The target is a DsbA family protein from Streptomyces.

Target sequence: MGRMSDTSPAHPEPVVLDIWCELQCPDCRSALDDVRALRARYGDRLEIRLRHFPLEKHKHSFAAAQAAEEAVDQGQGWPYIEAVLARTEELDRRGEAVLVDTARELGLDAEEFEVALIDGRHILIVDADQAEGKAIGVTGTPTYVIGGERLDGGKSQEGLRERIEEIADRLLAGAGA

Starting minibinder sequence: RFDGLSPELRAVLKEVFHNPGRNLHPKLAAAVEKEKGRPFNREQMREFGKAFAKAYPDGVLPVVRSFLQ

Predicted structure:
Amino acid sequence: MGRMSDTSPAHPEPVVLDIWCELQCPDCRSALDDVRALRARYGDRLEIRLRHFPLEKHKHSFAAAQAAEEAVDQGQGWPYIEAVLARTEELDRRGEAVLVDTARELGLDAEEFEVALIDGRHILIVDADQAEGKAIGVTGTPTYVIGGERLDGGKSQEGLRERIEEIADRLLAGAGA
Amino acid sequence: RFDGLSPELRAVLKEVFHNPGRNLHPKLAAAVEKEKGRPFNREQMREFGKAFAKAYPDGVLPVVRSFLQ
Repeated sequence: MGRMSDTSPAHPEPVVLDIWCELQCPDCRSALDDVRALRARYGDRLEIRLRHFPLEKHKHSFAAAQAAEEAVDQGQGWPYIEAVLARTEELDRRGEAVLVDTARELGLDAEEFEVALIDGRHILIVDADQAEGKAIGVTGTPTYVIGGERLDGGKSQEGLRERIEEIADRLLAGAGA
Repeated sequence: RFDGLSPELRAVLKEVFHNPGRNLHPKLAAAVEKEKGRPFNREQMREFGKAFAKAYPDGVLPVVRSFLQ
């Protein structure tokens, strides 16, 4: 979950966009441009949640998912996720050191990150996200789910953000936006 | 809390924590639903994970370390 709050919002319930990602994926790094554009367009009316989908071919992706959840615990989930995605080549080369360095650079408790990467505290959340993704047909990253529709973003498909916007606009119009 | 959970649910939690990345969450979800009548929500998962790691450091840490290598 890329946003902390599940509490009652100050506004009507937002439209939810789930993005199944893993943090070694270059396509997920590329998706950040769309995430930023969608945030700018919709603000609080669209809640963008990152759902973990570690890939076995990326040996650090499970650890990176656990690190992202530790950043959520420390109140900087999305800033951490974006920072790690900006350094996917470094993560490939240097492994978990990048995860800890990124936490330190953001002013998070890096010593607690080191413990969190090995003590298993975040295993349930990462495993649950991956299992849910598999159950709804996710086979690669990024994969978007909005309004019950699953959209495969791993092919660099043109029109993907436009389709997300079309669905979001329809749902917001139906909710009396 | 862990102390208030049935032996069956505790055994499934240990299995999940000893086998990270094996997608055992459906087994855990079924066990929680049977015992409590509802699935774990994400906040409960976060709190149980932290409590389990604290309570079973020898059982969790070696498995997680082995999996991540």

Every structure and outcome described here is a computational prediction, and none comes from a laboratory measurement.

## Candidate 1: R42Q

R42Q, in the binder's second helix, is predicted to destabilize the complex. Arg42 forms salt bridges with the target's Glu69 and Asp129 and rests against its Ile125, despite the like charge of target Arg51 nearby. With neutral glutamine, the binder has no reliable placement. The salt bridges may help hold this particular pose, though that need not make a positive charge essential. The starting design remains the current lead.

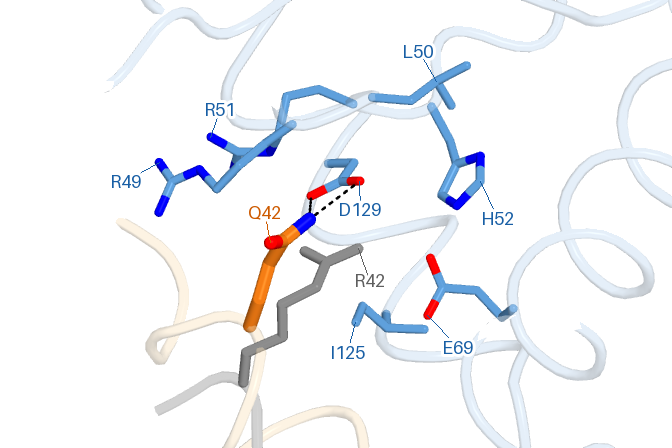
R42Q near target Arg51, Glu69, Ile125 and Asp129, with the old side chain in gray, the new one in orange and target residues in blue. Only one of the repeated predictions is pictured each time, with dashes for its possible hydrogen bonds; a bond that most other predictions lack is treated as absent in the text.

## Candidate 2: R65K

The predicted effect of R65K, also in the second helix, is neutral. Arg65 only grazes target Ile118, and lysine makes no lasting contact. Binder Pro20 also loses touch with target Ile123. A conservative swap at the fringe seems to matter little, and it is not kept.

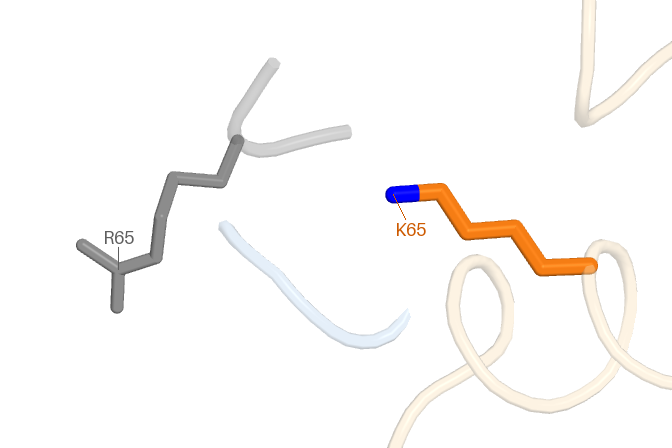
R65K, with the old binder overlaid on the new pose and no target residue near enough to show.

## Candidate 3: P20A and M45I

Pairing P20A in the first helix with M45I in the second leaves predicted stability about the same. Alanine gives up proline's contacts with target Phe62 and Ile123. Isoleucine keeps methionine's hold on target Leu124 and Ile125, but not Ala128. The binder shifts, bringing its Phe48 against Leu124 while its Phe17 leaves that residue. Gains and losses may cancel, and the current lead stays.

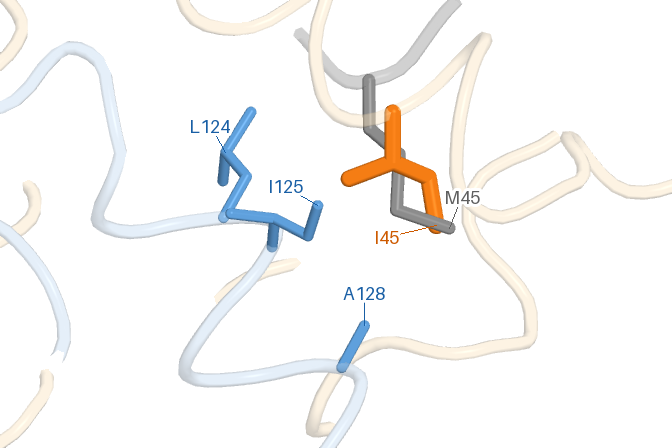
M45I beside target Leu124, Ile125 and Ala128.

## Candidate 4: F2Y and H25A

F2Y, in the N-terminal loop, and H25A, in the first helix, are together predicted to stabilize the complex. Neither residue at position 2 has a steady target contact. Ala25, like histidine, lies against target Asp127 and Ala128 and hydrogen-bonds to Asp127 through its backbone, which needs no imidazole ring.

Nearby, binder Arg22 gains a backbone hydrogen bond to Asp127 and binder Asn23 meets target Gln130, while the second helix loses some hydrophobic contacts. The first helix may sit better, but neither substitution can be credited alone. Both enter the current lead.

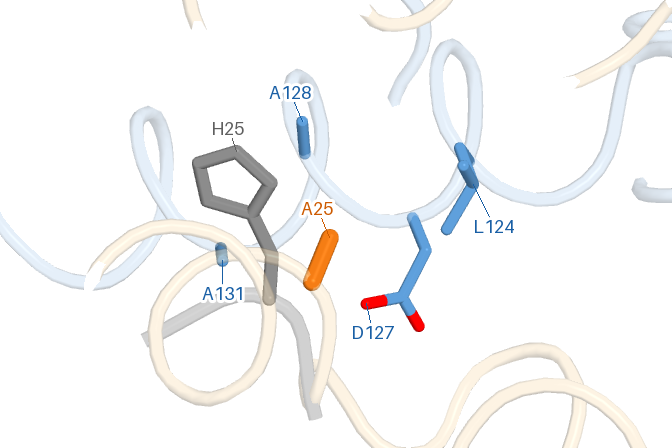
H25A with target Leu124, Asp127, Ala128 and Ala131.

## Candidate 5: F17W and V60R

With F17W in the first helix and V60R in the second, the predicted effect is negligible. Tryptophan retains phenylalanine's contact with target Ile123, reaches target Gly120 and hydrogen-bonds to its backbone. Arg60 lies against target Asp119, which valine only brushes. These added contacts bring no evident benefit, and the pair is dropped.

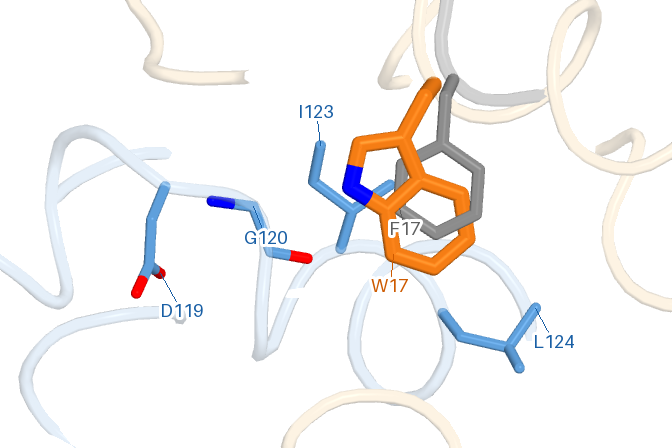
F17W near target Asp119, Gly120, Ile123 and Leu124.

## Candidate 6: L24R

L24R, in the first helix, is predicted neither to stabilize nor to destabilize the complex. Leucine and arginine both hydrogen-bond to target Asp127 through the backbone, and the new charge forms no salt bridge. That probably explains why the side chain matters so little. The current lead keeps Leu24.

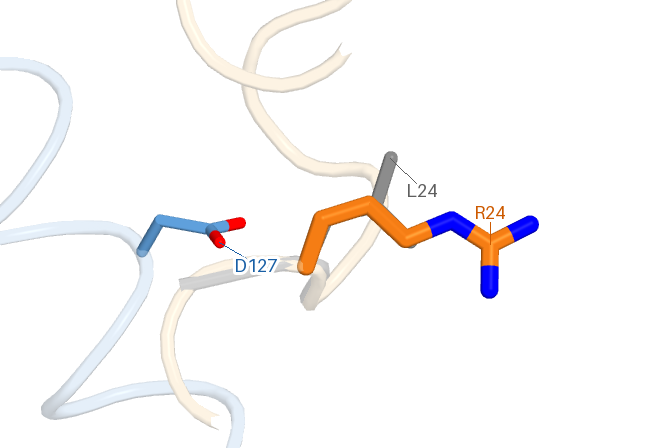
L24R next to target Asp127.

## Candidate 7: P20A and R42E

Combining P20A with R42E has an essentially neutral predicted effect. Ala20 again loses target Phe62 and Ile123. Glu42 gives up arginine's salt bridges and sits near the like charge of target Asp129. The binder moves, however: its Tyr2 and Lys14 reach target Ile118, and Lys14 pairs with target Glu96.

The new pose may compensate, so Arg42 is not indispensable, although the contacts leave unclear why glutamine fares worse than this charge reversal. Neither substitution is kept.

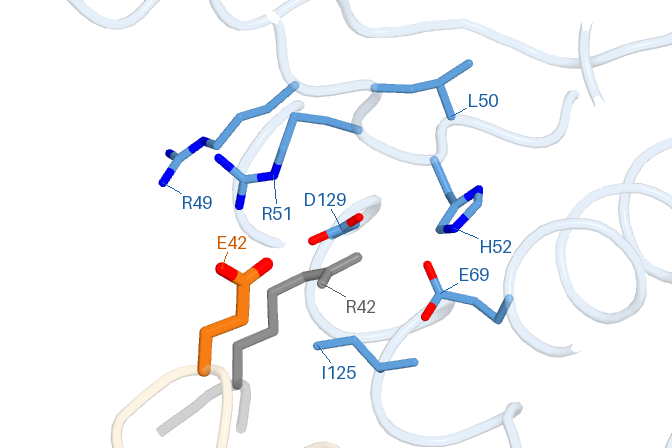
R42E among target Arg51, Glu69, Ile125 and Asp129.

## Candidate 8: M45V

Predicted stability holds level with M45V. In the current lead, Met45 touches target Leu124 and Ala128, whereas valine touches Leu124 and Ile125 in a shifted pose. Binder Arg22 trades its hydrogen bond to target Asp127 for one to the backbone of target Asp119. A smaller hydrophobic residue apparently suffices at position 45, but methionine stays.

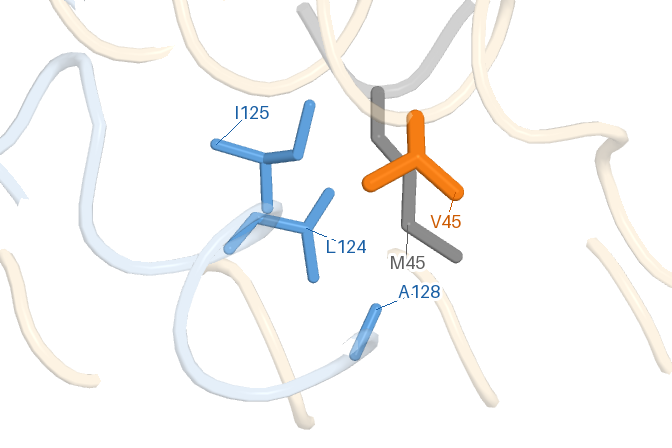
M45V facing target Leu124, Ile125 and Ala128.

## Candidate 9: G49Q and K50Y

G49Q and K50Y, neighbors in the second helix, are predicted to destabilize the complex severely. Gly49 sits just within reach of target Arg121, and Lys50 forms a salt bridge with target Asp73. The substituted binder cannot be placed with confidence. Crowding at position 49, loss of the charge at 50, or both could be responsible. The current lead is unchanged.

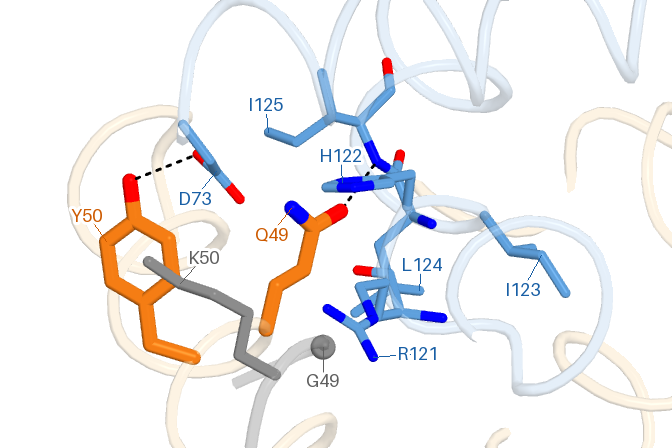
G49Q and K50Y near target Asp73 and the stretch from Arg121 to Ile125.

## Candidate 10: L5V and G21A

For L5V in the N-terminal loop and G21A in the first helix, the predicted effect is strongly positive. Position 5 has no steady target contact before or after. Gly21 offers a backbone hydrogen bond to target Asp127, while Ala21 nestles against target Gly120 and Ile123 in a new pose.

Binder Tyr2 and Arg10 now reach target Ile118, and Arg10 pairs with target Glu96, while binder Pro20 leaves target Phe62 and Ile123. Alanine adds a small nonpolar surface and favors helices more than glycine does, so it plausibly contributes, though it is not tested alone. This candidate becomes the current lead.

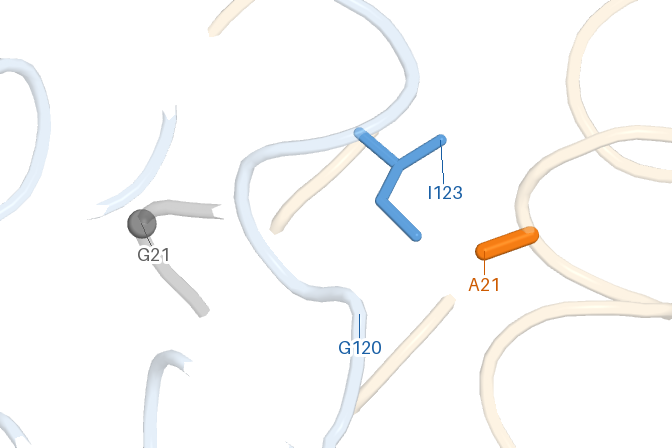
G21A with target Gly120 and Ile123, the old binder overlaid on the new pose.

## Candidate 11: R46N and K50W

The predicted effect of R46N with K50W, both in the second helix, is negative. Arg46 forms salt bridges with target Glu69 and Asp73, and Lys50 also pairs with Asp73. Asparagine retains only the contact with target Ile125, and tryptophan only that with target Arg121. This acidic patch probably prefers long, positive side chains, and the current lead keeps them.

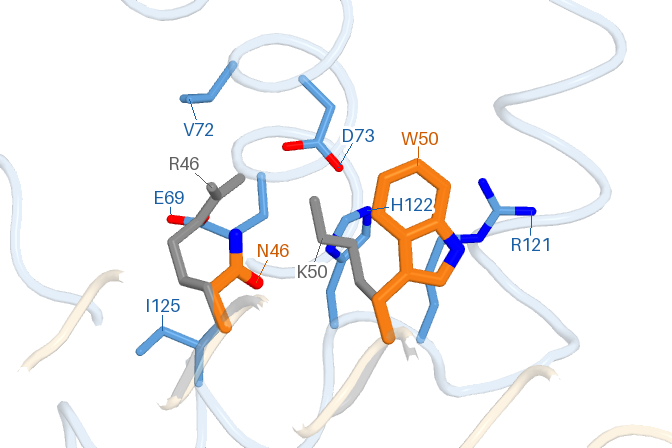
R46N and K50W near target Glu69, Asp73, Arg121, His122 and Ile125.

## Candidate 12: G49I

On its own, G49I is predicted to destabilize the complex sharply. Gly49 skims target Arg121 and Leu124, and with isoleucine no dependable pose emerges. Together with the glutamine candidate, this suggests that the second helix passes too close to the target here to accommodate a bulky side chain. Glycine stays.

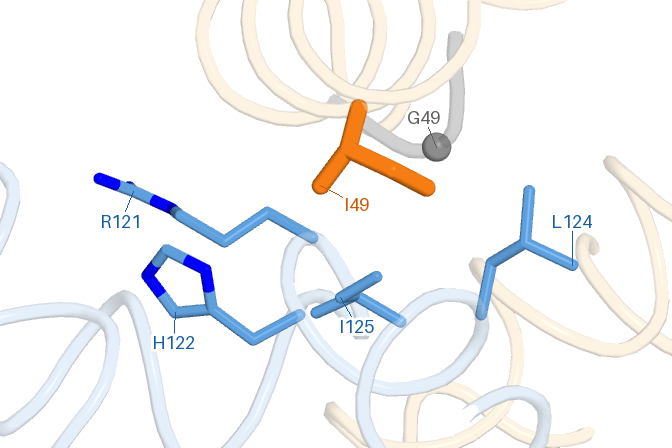
G49I overlaid on the earlier pose, beside target Arg121, His122, Leu124 and Ile125.

## Candidate 13: A21G and K36L

A21G and K36L, both in the first helix, have a large negative predicted effect. Glycine loses alanine's contacts with target Gly120 and Ile123, while position 36 makes no steady contact either way. The binder shifts, and its Tyr2 and Arg10 lose the target contacts gained in candidate 10. This supports a role for Ala21, though K36L could contribute indirectly. The pair is discarded.

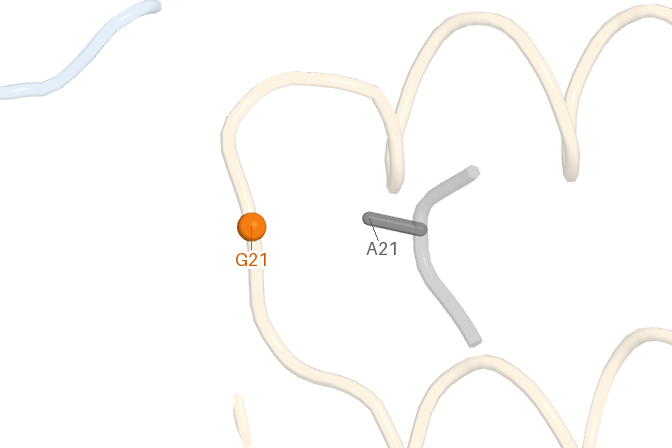
A21G, with the old binder overlaid on the new pose and no target residue close enough to draw.

## Candidate 14: P57V

P57V, in the second helix, is predicted to stabilize the complex. Proline has no lasting target contact, whereas valine rests against target Asp119. Valine also restores a backbone NH, which may suit the helix. Although binder Arg10 loses its salt bridge to target Glu96 and binder Ala21 leaves target Gly120, Val57 joins the current lead.

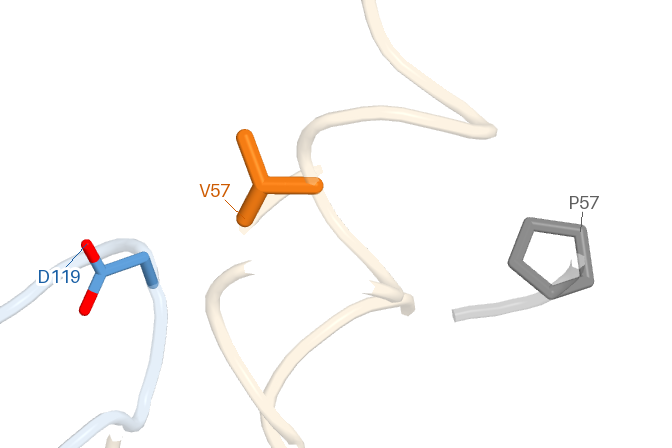
P57V beside target Asp119, with the old binder overlaid on the new pose.

## Candidate 15: H18Y and M45G

When H18Y in the first helix accompanies M45G, the predicted effect is strongly negative. His18 hydrogen-bonds to the backbone of target Leu117 and Ile118. Tyrosine bonds to target Gln66 instead, while still touching Ile123. Gly45 gives up nearly all of methionine's contact with target Leu124 and Ile125, and may loosen its helix. Either change could explain the drop, and neither is kept.

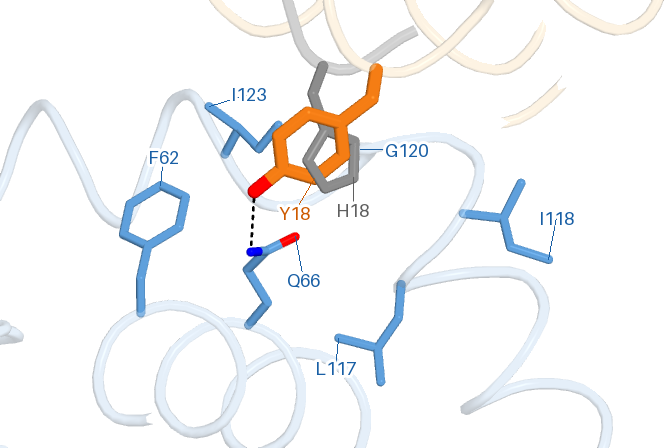
H18Y among target Phe62, Gln66, Leu117, Ile118, Gly120 and Ile123.

## Candidate 16: A21R and R46K

Together, A21R and R46K are predicted to destabilize the complex substantially. Arg21 loses alanine's contact with target Ile123. Lys46 keeps the salt bridge to target Glu69, but lacks arginine's bridge to Asp73 and its hydrogen bond to the Glu69 backbone. Arginine may be too large at 21, and lysine's single amino group too limited at 46, but the effects cannot be separated. The current lead stands.

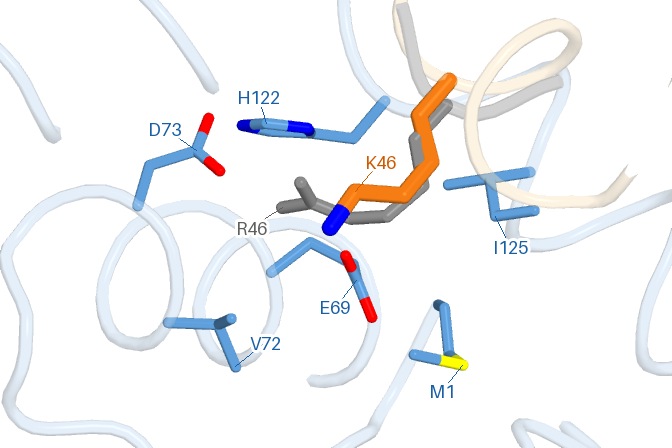
R46K near target Glu69, Val72, Asp73, His122 and Ile125.

## What the target wants

The best design is candidate 14, which carries F2Y, L5V, G21A, H25A and P57V. Its interface is modelled confidently, and its complex is predicted to be far more stable than the starting one.

Final sequence: RYDGVSPELRAVLKEVFHNPARNLAPKLAAAVEKEKGRPFNREQMREFGKAFAKAYVDGVLPVVRSFLQ

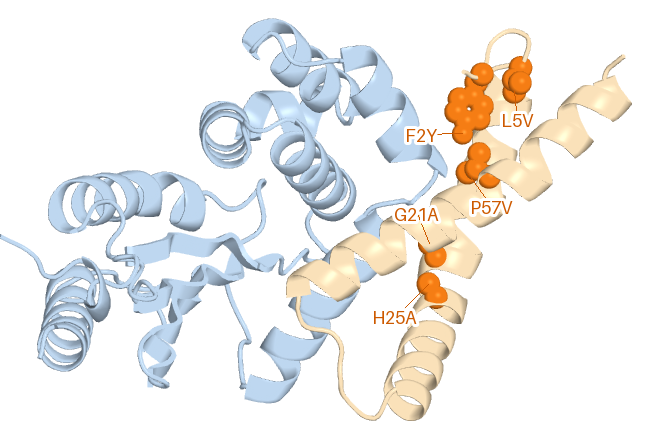
The final complex, with the target in pale blue, the binder in pale orange and side chains that differ from the start as orange spheres.

The predictions favor close nonpolar contact along the target's stretch from Ile118 to Ile125. Binder Tyr2 and Phe17 cover Ile118, Val57 meets Asp119, small Ala21 fits against Ile123, and Ala25 and Pro26 lie on Leu124. Position 45, facing Leu124 and Ile125, accepts methionine, isoleucine or valine. Binder His18 adds hydrogen bonds to the target's backbone.

Around this stretch, the predictions favor positive side chains opposite the target's acids, especially binder Arg46 and Lys50 at the Glu69 and Asp73 patch. Binder Arg42 bridges Glu69 and Asp129, though the evidence for needing it is mixed.

The clearest thing to avoid is bulk at binder position 49, where glycine is favored. With less certainty, since these substitutions come in pairs, the predictions also discourage glycine or arginine at 21, tyrosine at 18, glycine at 45, and replacing Arg46 or Lys50.